# Reading an antibody interface on a Salmonella DUF4158 protein

The starting design is an antibody Fv that sits against a helical stretch of a DUF4158 domain-containing protein from Salmonella enterica. All structures and binding effects here are computed predictions, and none is an experimental finding.

Target: MDACDTAYPRLKSNITTYQLERWYTPTGEEQDFCSKSLRDGQYKLGFFLLLKTFQCLGYFVTTAYIPGSIINHIASTEALKAEPQQLVAYDSSRTRRHHIGLIRTFLNVKPFSAKGRMLMMQAMAACALTKN

Starting design: VH: EVQLVQSGAEVKKPGASVKVSCKASGFKSKNLQIHWVRQRPGQGLEWIGWIGSLRGVVMFDPKFQGKARITVDASISTAYLELSRLRSDDTAVYYCSRSNLEYWGQGTLVTVSS VL: AVVMTQTPLSLPVTLGQPASISCKSSQSLQMLFFGHLINWFQQRPGQSPKRLIYLVSNRASGVPDRFSGSGSGTDFTLKISRVEAEDLGVYYCWQGVQEPETFGQGTKLEIK

This is the structural model for those sequences.
Amino acid sequence: MDACDTAYPRLKSNITTYQLERWYTPTGEEQDFCSKSLRDGQYKLGFFLLLKTFQCLGYFVTTAYIPGSIINHIASTEALKAEPQQLVAYDSSRTRRHHIGLIRTFLNVKPFSAKGRMLMMQAMAACALTKN
Amino acid sequence: EVQLVQSGAEVKKPGASVKVSCKASGFKSKNLQIHWVRQRPGQGLEWIGWIGSLRGVVMFDPKFQGKARITVDASISTAYLELSRLRSDDTAVYYCSRSNLEYWGQGTLVTVSS
Amino acid sequence: AVVMTQTPLSLPVTLGQPASISCKSSQSLQMLFFGHLINWFQQRPGQSPKRLIYLVSNRASGVPDRFSGSGSGTDFTLKISRVEAEDLGVYYCWQGVQEPETFGQGTKLEIK
């Protein structure tokens, strides 16, 4: 088994309606946390995209990495608009870095260690080299 | 306060069907995601399946496929488990649960006897 | 389906002593990198199951700090540092990562 198969899960390209509803639907608790923690709704979609994909992946990705089916699902469940320009701006924002901290606090998880980040980056690089 | 309240105990003959209800109250989200779990006498917990009320999507353990039917009426925040062609080994307590099994109903005893 | 194997199935204990319950999955659970959707439940006679631990190691609200969970990959452990009389009952692990979701067989904690 190589790193693509076992070490780090990846977002599926063929995500089913079951998987969308079961794994990528914000819970009432998550909605409540978002309402208490975010001052406005400008980056609310980005927050939920980070939260739900982190819960599945175990690491944070930019919204550019996230399949459109997941983005559209969460936008629909939260009554938000999926505007590409806002997602691009979010990916480089200070707000996104702040949201990462909020999500780790909510899920009671620690930041990656330097070794953990290196191992994850090596696994992702190995997967990219074997894709062809 | 959050709670899941199930319908009362049932006594059935082999070959009959039963429908157990689970009413959710006090939860902030109207999107119900309900698990059904079986416990036969003296035995452990068995996951039957799950339903999400957003699209009515159902997932079953393969051994319950065709035996169990799970439905939801979101307007009254109630999920249902229907079991068909009951046999004596379907005698069990049936639980509903929500929020990744954080909240549990009180259980419904279904007794199947000839 | 993922098989969750608990050991031991019966655990006689002396009050005040530690207890440890193992749960092993038949395959690696891949949903959460730093936390698996692994919960532990306590079931007292005649009662519904009660969640003790969620996401491997987080205590549920109102659960005493003598309960702890740990593990990763395929190996997960529930520990009770000092067993009290109210801790008697059956303990289950559960995985919610892969459908069908599955429980361990249960471990009966009883007075020796």

H: and L: mark the antibody's heavy and light chains, each numbered sequentially. Residues without a prefix belong to the target.

CDR-H2 supplies much of the interface. H:Trp50 lies against Tyr18, Glu21 and Arg22, while the backbone of H:Ser53, H:Leu54 and H:Arg55 hydrogen-bonds to Glu21. Arg22 pairs with H:Asn100 and L:Glu101, and CDR-L1 reaches Trp23 and Gly58. Each mutant is compared with the parent sequence, meaning the best design so far.

## 1. H:Asn31Asp/L:Leu32Phe

This mutant is predicted to bind less tightly than the parent sequence. In CDR-L1, the larger L:Phe32 turns glancing contacts into packing against Pro9, Gln55, Cys56 and Leu57, but the pose shifts. In CDR-H1, H:Asp31 loses the asparagine's light touch on Glu21, possibly through charge repulsion.

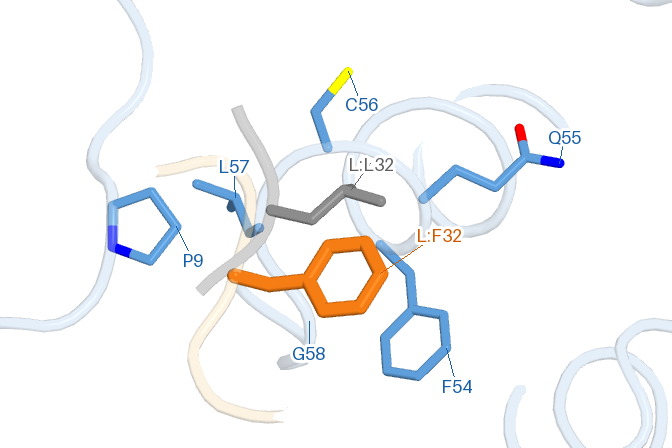
L:Leu32Phe near Pro9, Gln55, Cys56 and Leu57, with the old side chain gray, the new one orange and target residues blue. These views use one predicted model apiece and draw its polar contacts as dashes; the description keeps to bonds found in a majority of the models.

## 2. H:Lys28Asn/H:Trp50Lys/H:Gly52Glu

The computed verdict is a severely impaired binder. No reliable pose emerges, so only the old contacts offer clues. The mutations remove H:Lys28's salt bridge to Asp32, replace the central H:Trp50 ring with a positive charge near Arg22, and put an acid beside Glu21. Any of these could be costly.

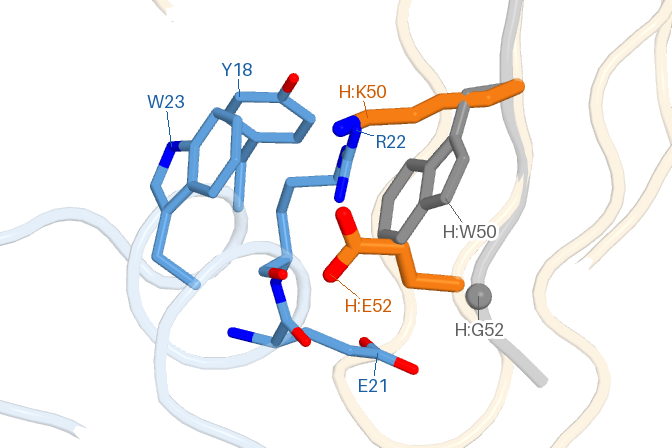
H:Trp50Lys and H:Gly52Glu overlaid on the earlier pose, near Tyr18, Glu21, Arg22 and Trp23.

## 3. H:Met59Ser/L:Met31Ile

Basically, this pair pushes predicted binding downward. H:Ser59 still meets Tyr18, though a serine offers an aromatic ring less greasy surface than methionine does. L:Ile31 grazes Cys56 as before. The pose shifts and L:Leu37 leaves Trp23, which may add to the loss.

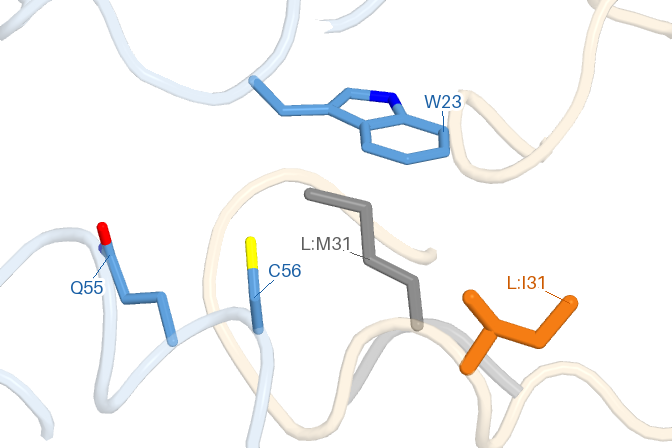
L:Met31Ile near Trp23, Gln55 and Cys56.

## 4. H:Gly56Val/L:Gly96Glu

These mutations are expected to lower affinity. L:Glu96 in CDR-L3 forms a salt bridge with Arg22, which the glycine only brushed, and H:Val56 now just reaches Glu21. However, the binder moves and L:Leu37 comes off Trp23. Perhaps one of these glycines provides space or backbone freedom worth more than the new ion pair.

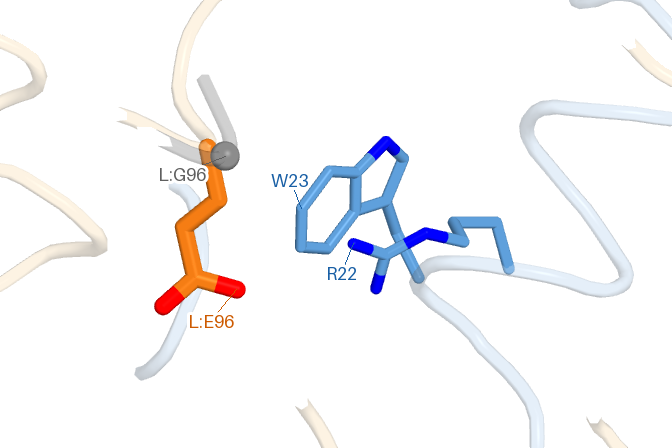
L:Gly96Glu near Arg22 and Trp23, with the old binder overlaid on the new pose.

## 5. H:Gln33Phe/L:Phe33Leu

With these mutations present, the modelled hold on the target loosens drastically, and the binder cannot be placed with confidence. H:Gln33 in CDR-H1 donates a hydrogen bond to the Glu21 backbone, which a phenylalanine side chain cannot do. L:Phe33 has no stable contact in the parent sequence, making the heavy-chain change the likelier cause.

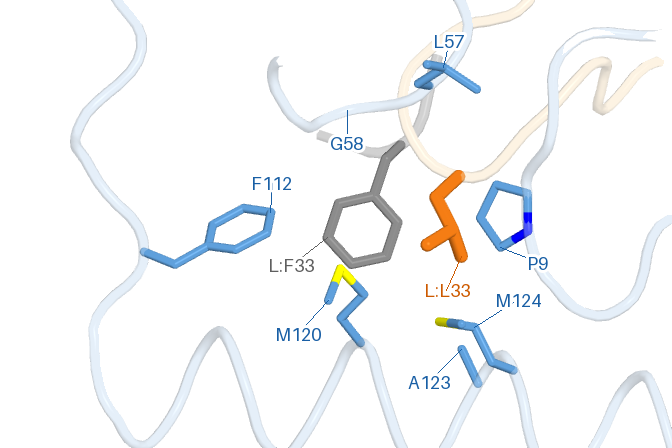
L:Phe33Leu with Pro9, Leu57, Gly58 and Phe112 among the target residues shown.

## 6. H:Asn31Gly/L:Leu32Tyr/L:Trp94Ser

Taken together, these appear to disfavor binding in the model. L:Tyr32 settles against Cys56, while H:Gly31 and L:Ser94 give up light contacts around Glu21 and Arg22. In the shifted pose, both H:Gln33 and H:Arg55 lose their hydrogen bonds to Glu21, a plausible source of the decline.

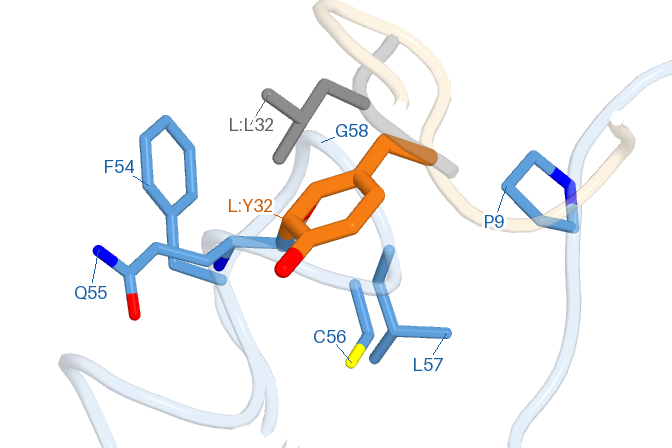
L:Leu32Tyr near Gln55, Cys56, Leu57 and Gly58.

## 7. H:Ser29Gly/H:Arg55Ser

This mutant is predicted to bind more weakly than the parent sequence. H:Ser55 keeps the Thr17 packing and the backbone bond to Glu21, and even adds a hydrogen bond to Glu21. It loses arginine's bond to His73, however, suggesting that reach matters here. H:Gly29 also drops faint contacts with Gly28 and Gln31.

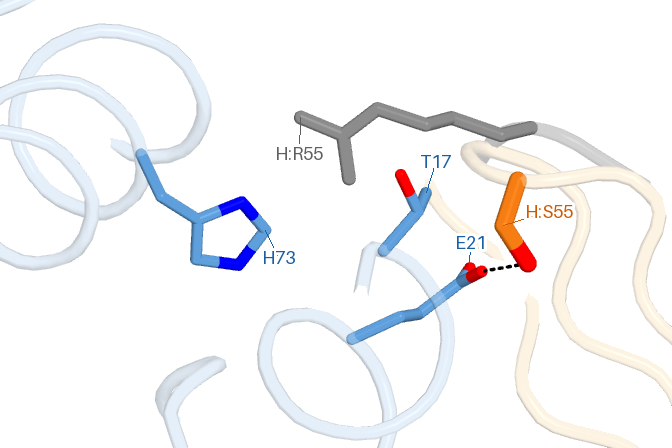
H:Arg55Ser near Thr17, Glu21 and His73.

## 8. H:Trp50Val/L:Met31Phe

The prediction here is an impaired binder. Where tryptophan spans Tyr18, Glu21 and Arg22, H:Val50 only skims Arg22. L:Phe31 finds packing on Gln19, Tyr24 and Cys56, but in a different pose altogether. The broad indole ring probably helps seat the antibody on the helix.

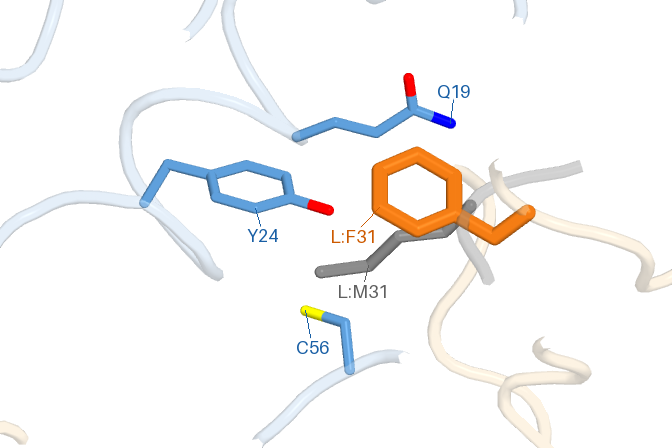
L:Met31Phe near Gln19, Tyr24 and Cys56, with the old binder overlaid on the new pose.

## 9. H:Arg55Tyr/H:Glu102Asp

Basically, this pair pushes predicted binding upward. H:Tyr55 preserves arginine's hydrogen bonds to Glu21 and His73, and extends the packing from Thr17 to Leu20, Glu21 and His73. A ring with a polar tip seems well suited to this spot between helices.

H:Asp102 in CDR-H3 remains close to the like-charged Glu29. The pose also shifts, bringing L:Tyr54 onto Phe106 and taking L:Leu37 off Trp23. Tyrosine is the more obvious explanation for the gain, although it is not tested alone. This mutant becomes the parent sequence.

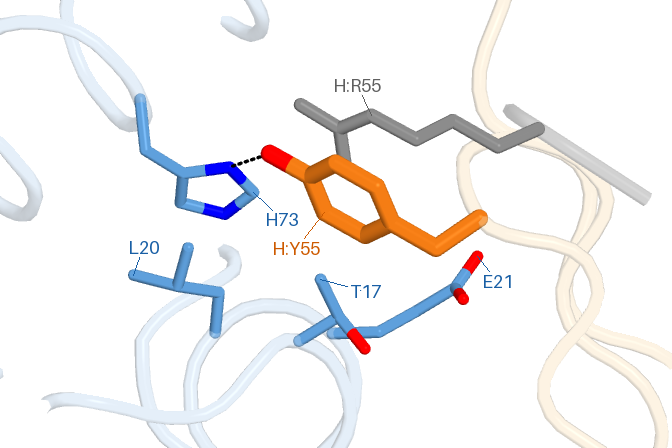
H:Arg55Tyr near Thr17, Leu20, Glu21 and His73.

## 10. H:Asn100Met/L:Leu55Phe

These mutations are expected to reduce affinity. In the current parent sequence, H:Asn100 hydrogen-bonds to Glu29 and L:Leu55 in CDR-L2 rests on Phe106. Methionine loses the polar link and merely brushes Thr27, while phenylalanine leaves Phe106 for a marginal contact with Gln55. Neither larger side chain seems to replace what it removes.

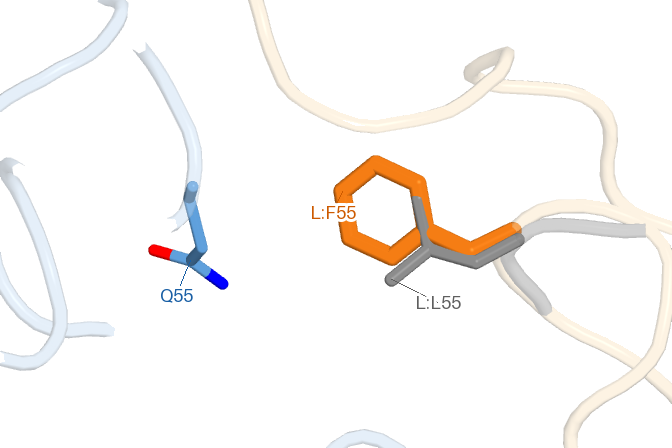
L:Leu55Phe near Gln55, with the old binder overlaid on the new pose.

## 11. H:Gly52Ser/H:Leu54Gln/L:Glu99Leu

With these changes in place, the predicted grip loosens sharply. H:Gln54 gains a hydrogen bond to Ser76, but the pose shifts and H:53, H:54 and H:55 all lose their backbone bonds to Glu21. H:Ser52 makes no stable contact and may disturb the loop's shape. L:Leu99 still lies against Tyr18, but gives up glutamate's hydrogen bond to it and the salt bridge to Arg22.

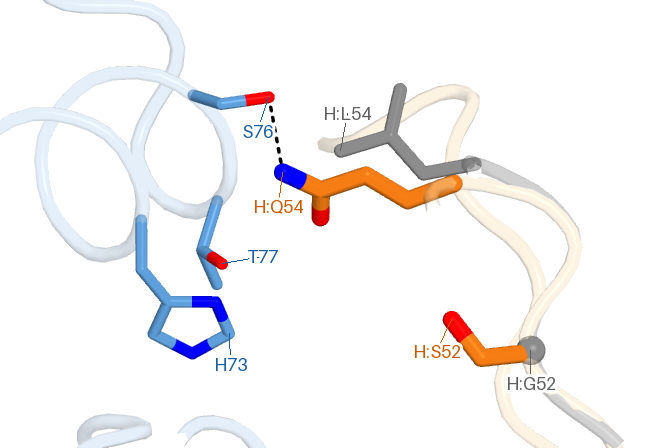
H:Leu54Gln and H:Gly52Ser near His73, Ser76 and Thr77, with the old binder overlaid on the new pose.

## 12. H:Leu54Lys/H:Ser99Asp/L:Met31Arg

As a set, these appear to favor binding in the model. H:Lys54 keeps the backbone bond to Glu21, lays its long chain against His73 and hydrogen-bonds to Ser76. Glutamine also reached Ser76 in mutant 11, so that bond alone does not guarantee a gain.

In CDR-H3, H:Asp99 turns serine's faint touch on Thr27 into packing and accepts a hydrogen bond from the Gly28 backbone. L:Arg31 only grazes Cys56. H:Asn100 regains Arg22 and L:Leu37 returns to Trp23, while L:Tyr54 leaves Phe106. The credit cannot be divided, and all three mutations carry forward into the parent sequence.

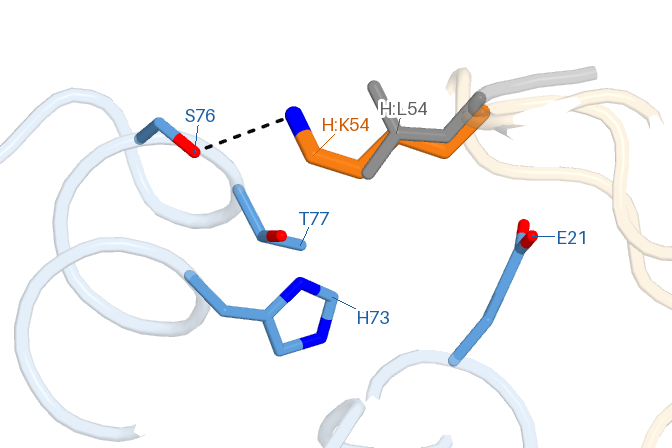
H:Leu54Lys near Glu21, His73, Ser76 and Thr77.

## 13. L:Leu32Arg/L:Phe33Leu

This mutant is predicted to bind about as tightly as the parent sequence, which stays unchanged. L:Arg32 swaps a slight contact with Phe112 for equally slight ones with Trp23, Gln55 and Cys56. L:Leu33 loses the ring's packing on Gln55 and Gly58 at no evident cost. That tolerance further implicates H:Gln33Phe in mutant 5, although the background differs.

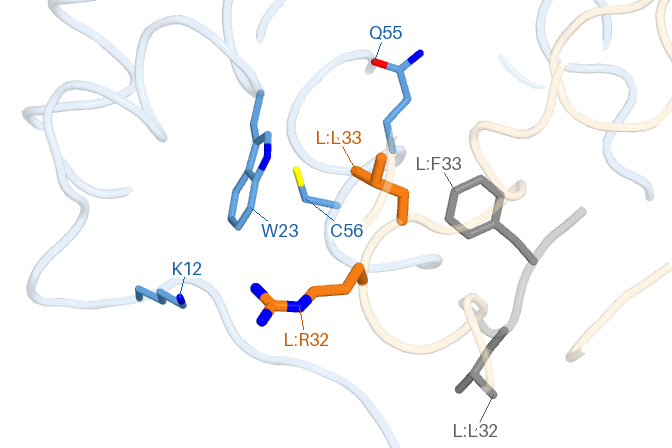
L:Phe33Leu and L:Leu32Arg near Trp23, Gln55 and Cys56, with the old binder overlaid on the new pose.

## 14. H:Ser29Ala/L:Phe33Met/L:Trp94Val

The computed verdict is a roughly equivalent binder, and the parent sequence is retained. H:Ala29 brushes Gln31 as serine does. L:Met33 loses the Gln55 and Gly58 packing, and L:Val94 no longer reaches Arg22. As the pose shifts, L:Phe34 picks up Gly58, which may compensate.

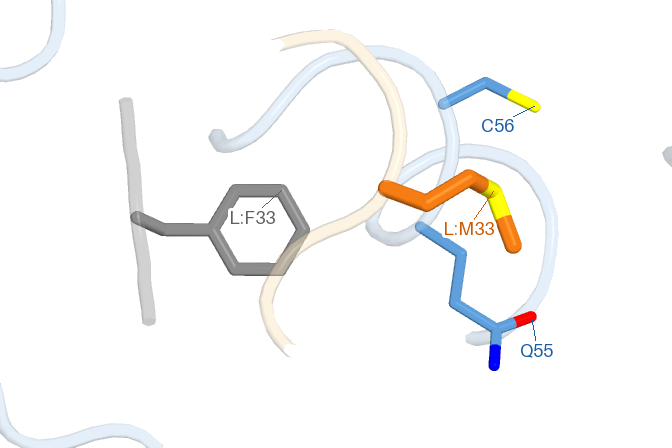
L:Phe33Met near Gln55 and Cys56, with the old binder overlaid on the new pose.

## What this target wants from a binder

The best design is mutant 12, which carries H:Leu54Lys/H:Arg55Tyr/H:Ser99Asp/H:Glu102Asp/L:Met31Arg. It is predicted to bind far better than the start, with a confidently modelled interface.

Final design: VH: EVQLVQSGAEVKKPGASVKVSCKASGFKSKNLQIHWVRQRPGQGLEWIGWIGSKYGVVMFDPKFQGKARITVDASISTAYLELSRLRSDDTAVYYCSRDNLDYWGQGTLVTVSS VL: AVVMTQTPLSLPVTLGQPASISCKSSQSLQRLFFGHLINWFQQRPGQSPKRLIYLVSNRASGVPDRFSGSGSGTDFTLKISRVEAEDLGVYYCWQGVQEPETFGQGTKLEIK

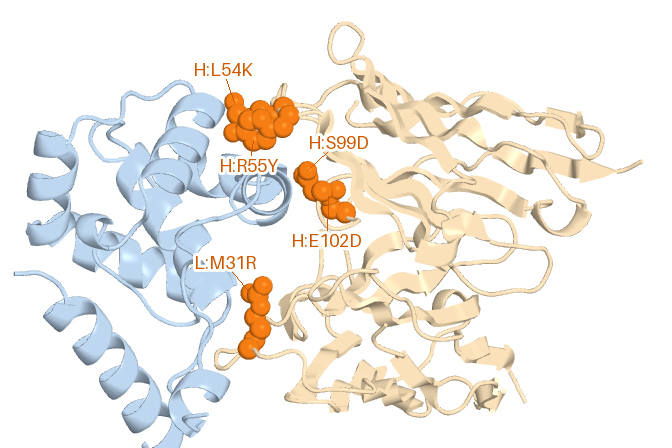
The whole final complex, with the target pale blue, the binder pale orange and side chains that differ from the start as orange spheres.

The predictions favor a binder anchored on the helix bearing Tyr18, Glu21 and Arg22. That means a broad aromatic at H:50, a hydrogen-bond donor at H:33, and glycine at H:52 beside the backbone that holds Glu21. Long side chains with polar tips, lysine at H:54 and tyrosine at H:55, extend the interface to His73 and Ser76.

Around this core, the models favor nonpolar cover for Tyr18 from H:Val57 and H:Met59, a small acid at H:99 for Thr27 and Gly28, and polar partners for Tyr18 and Arg22 at L:Glu99, H:Asn100 and L:Glu101. L:33 looks more forgiving.

Since the mutations come in groups, these preferences are inferences. The predictions argue mainly against shrinking H:50 or H:55, replacing the polar partners with hydrophobic residues, and chasing a new contact at the expense of the hydrogen bonds to Glu21.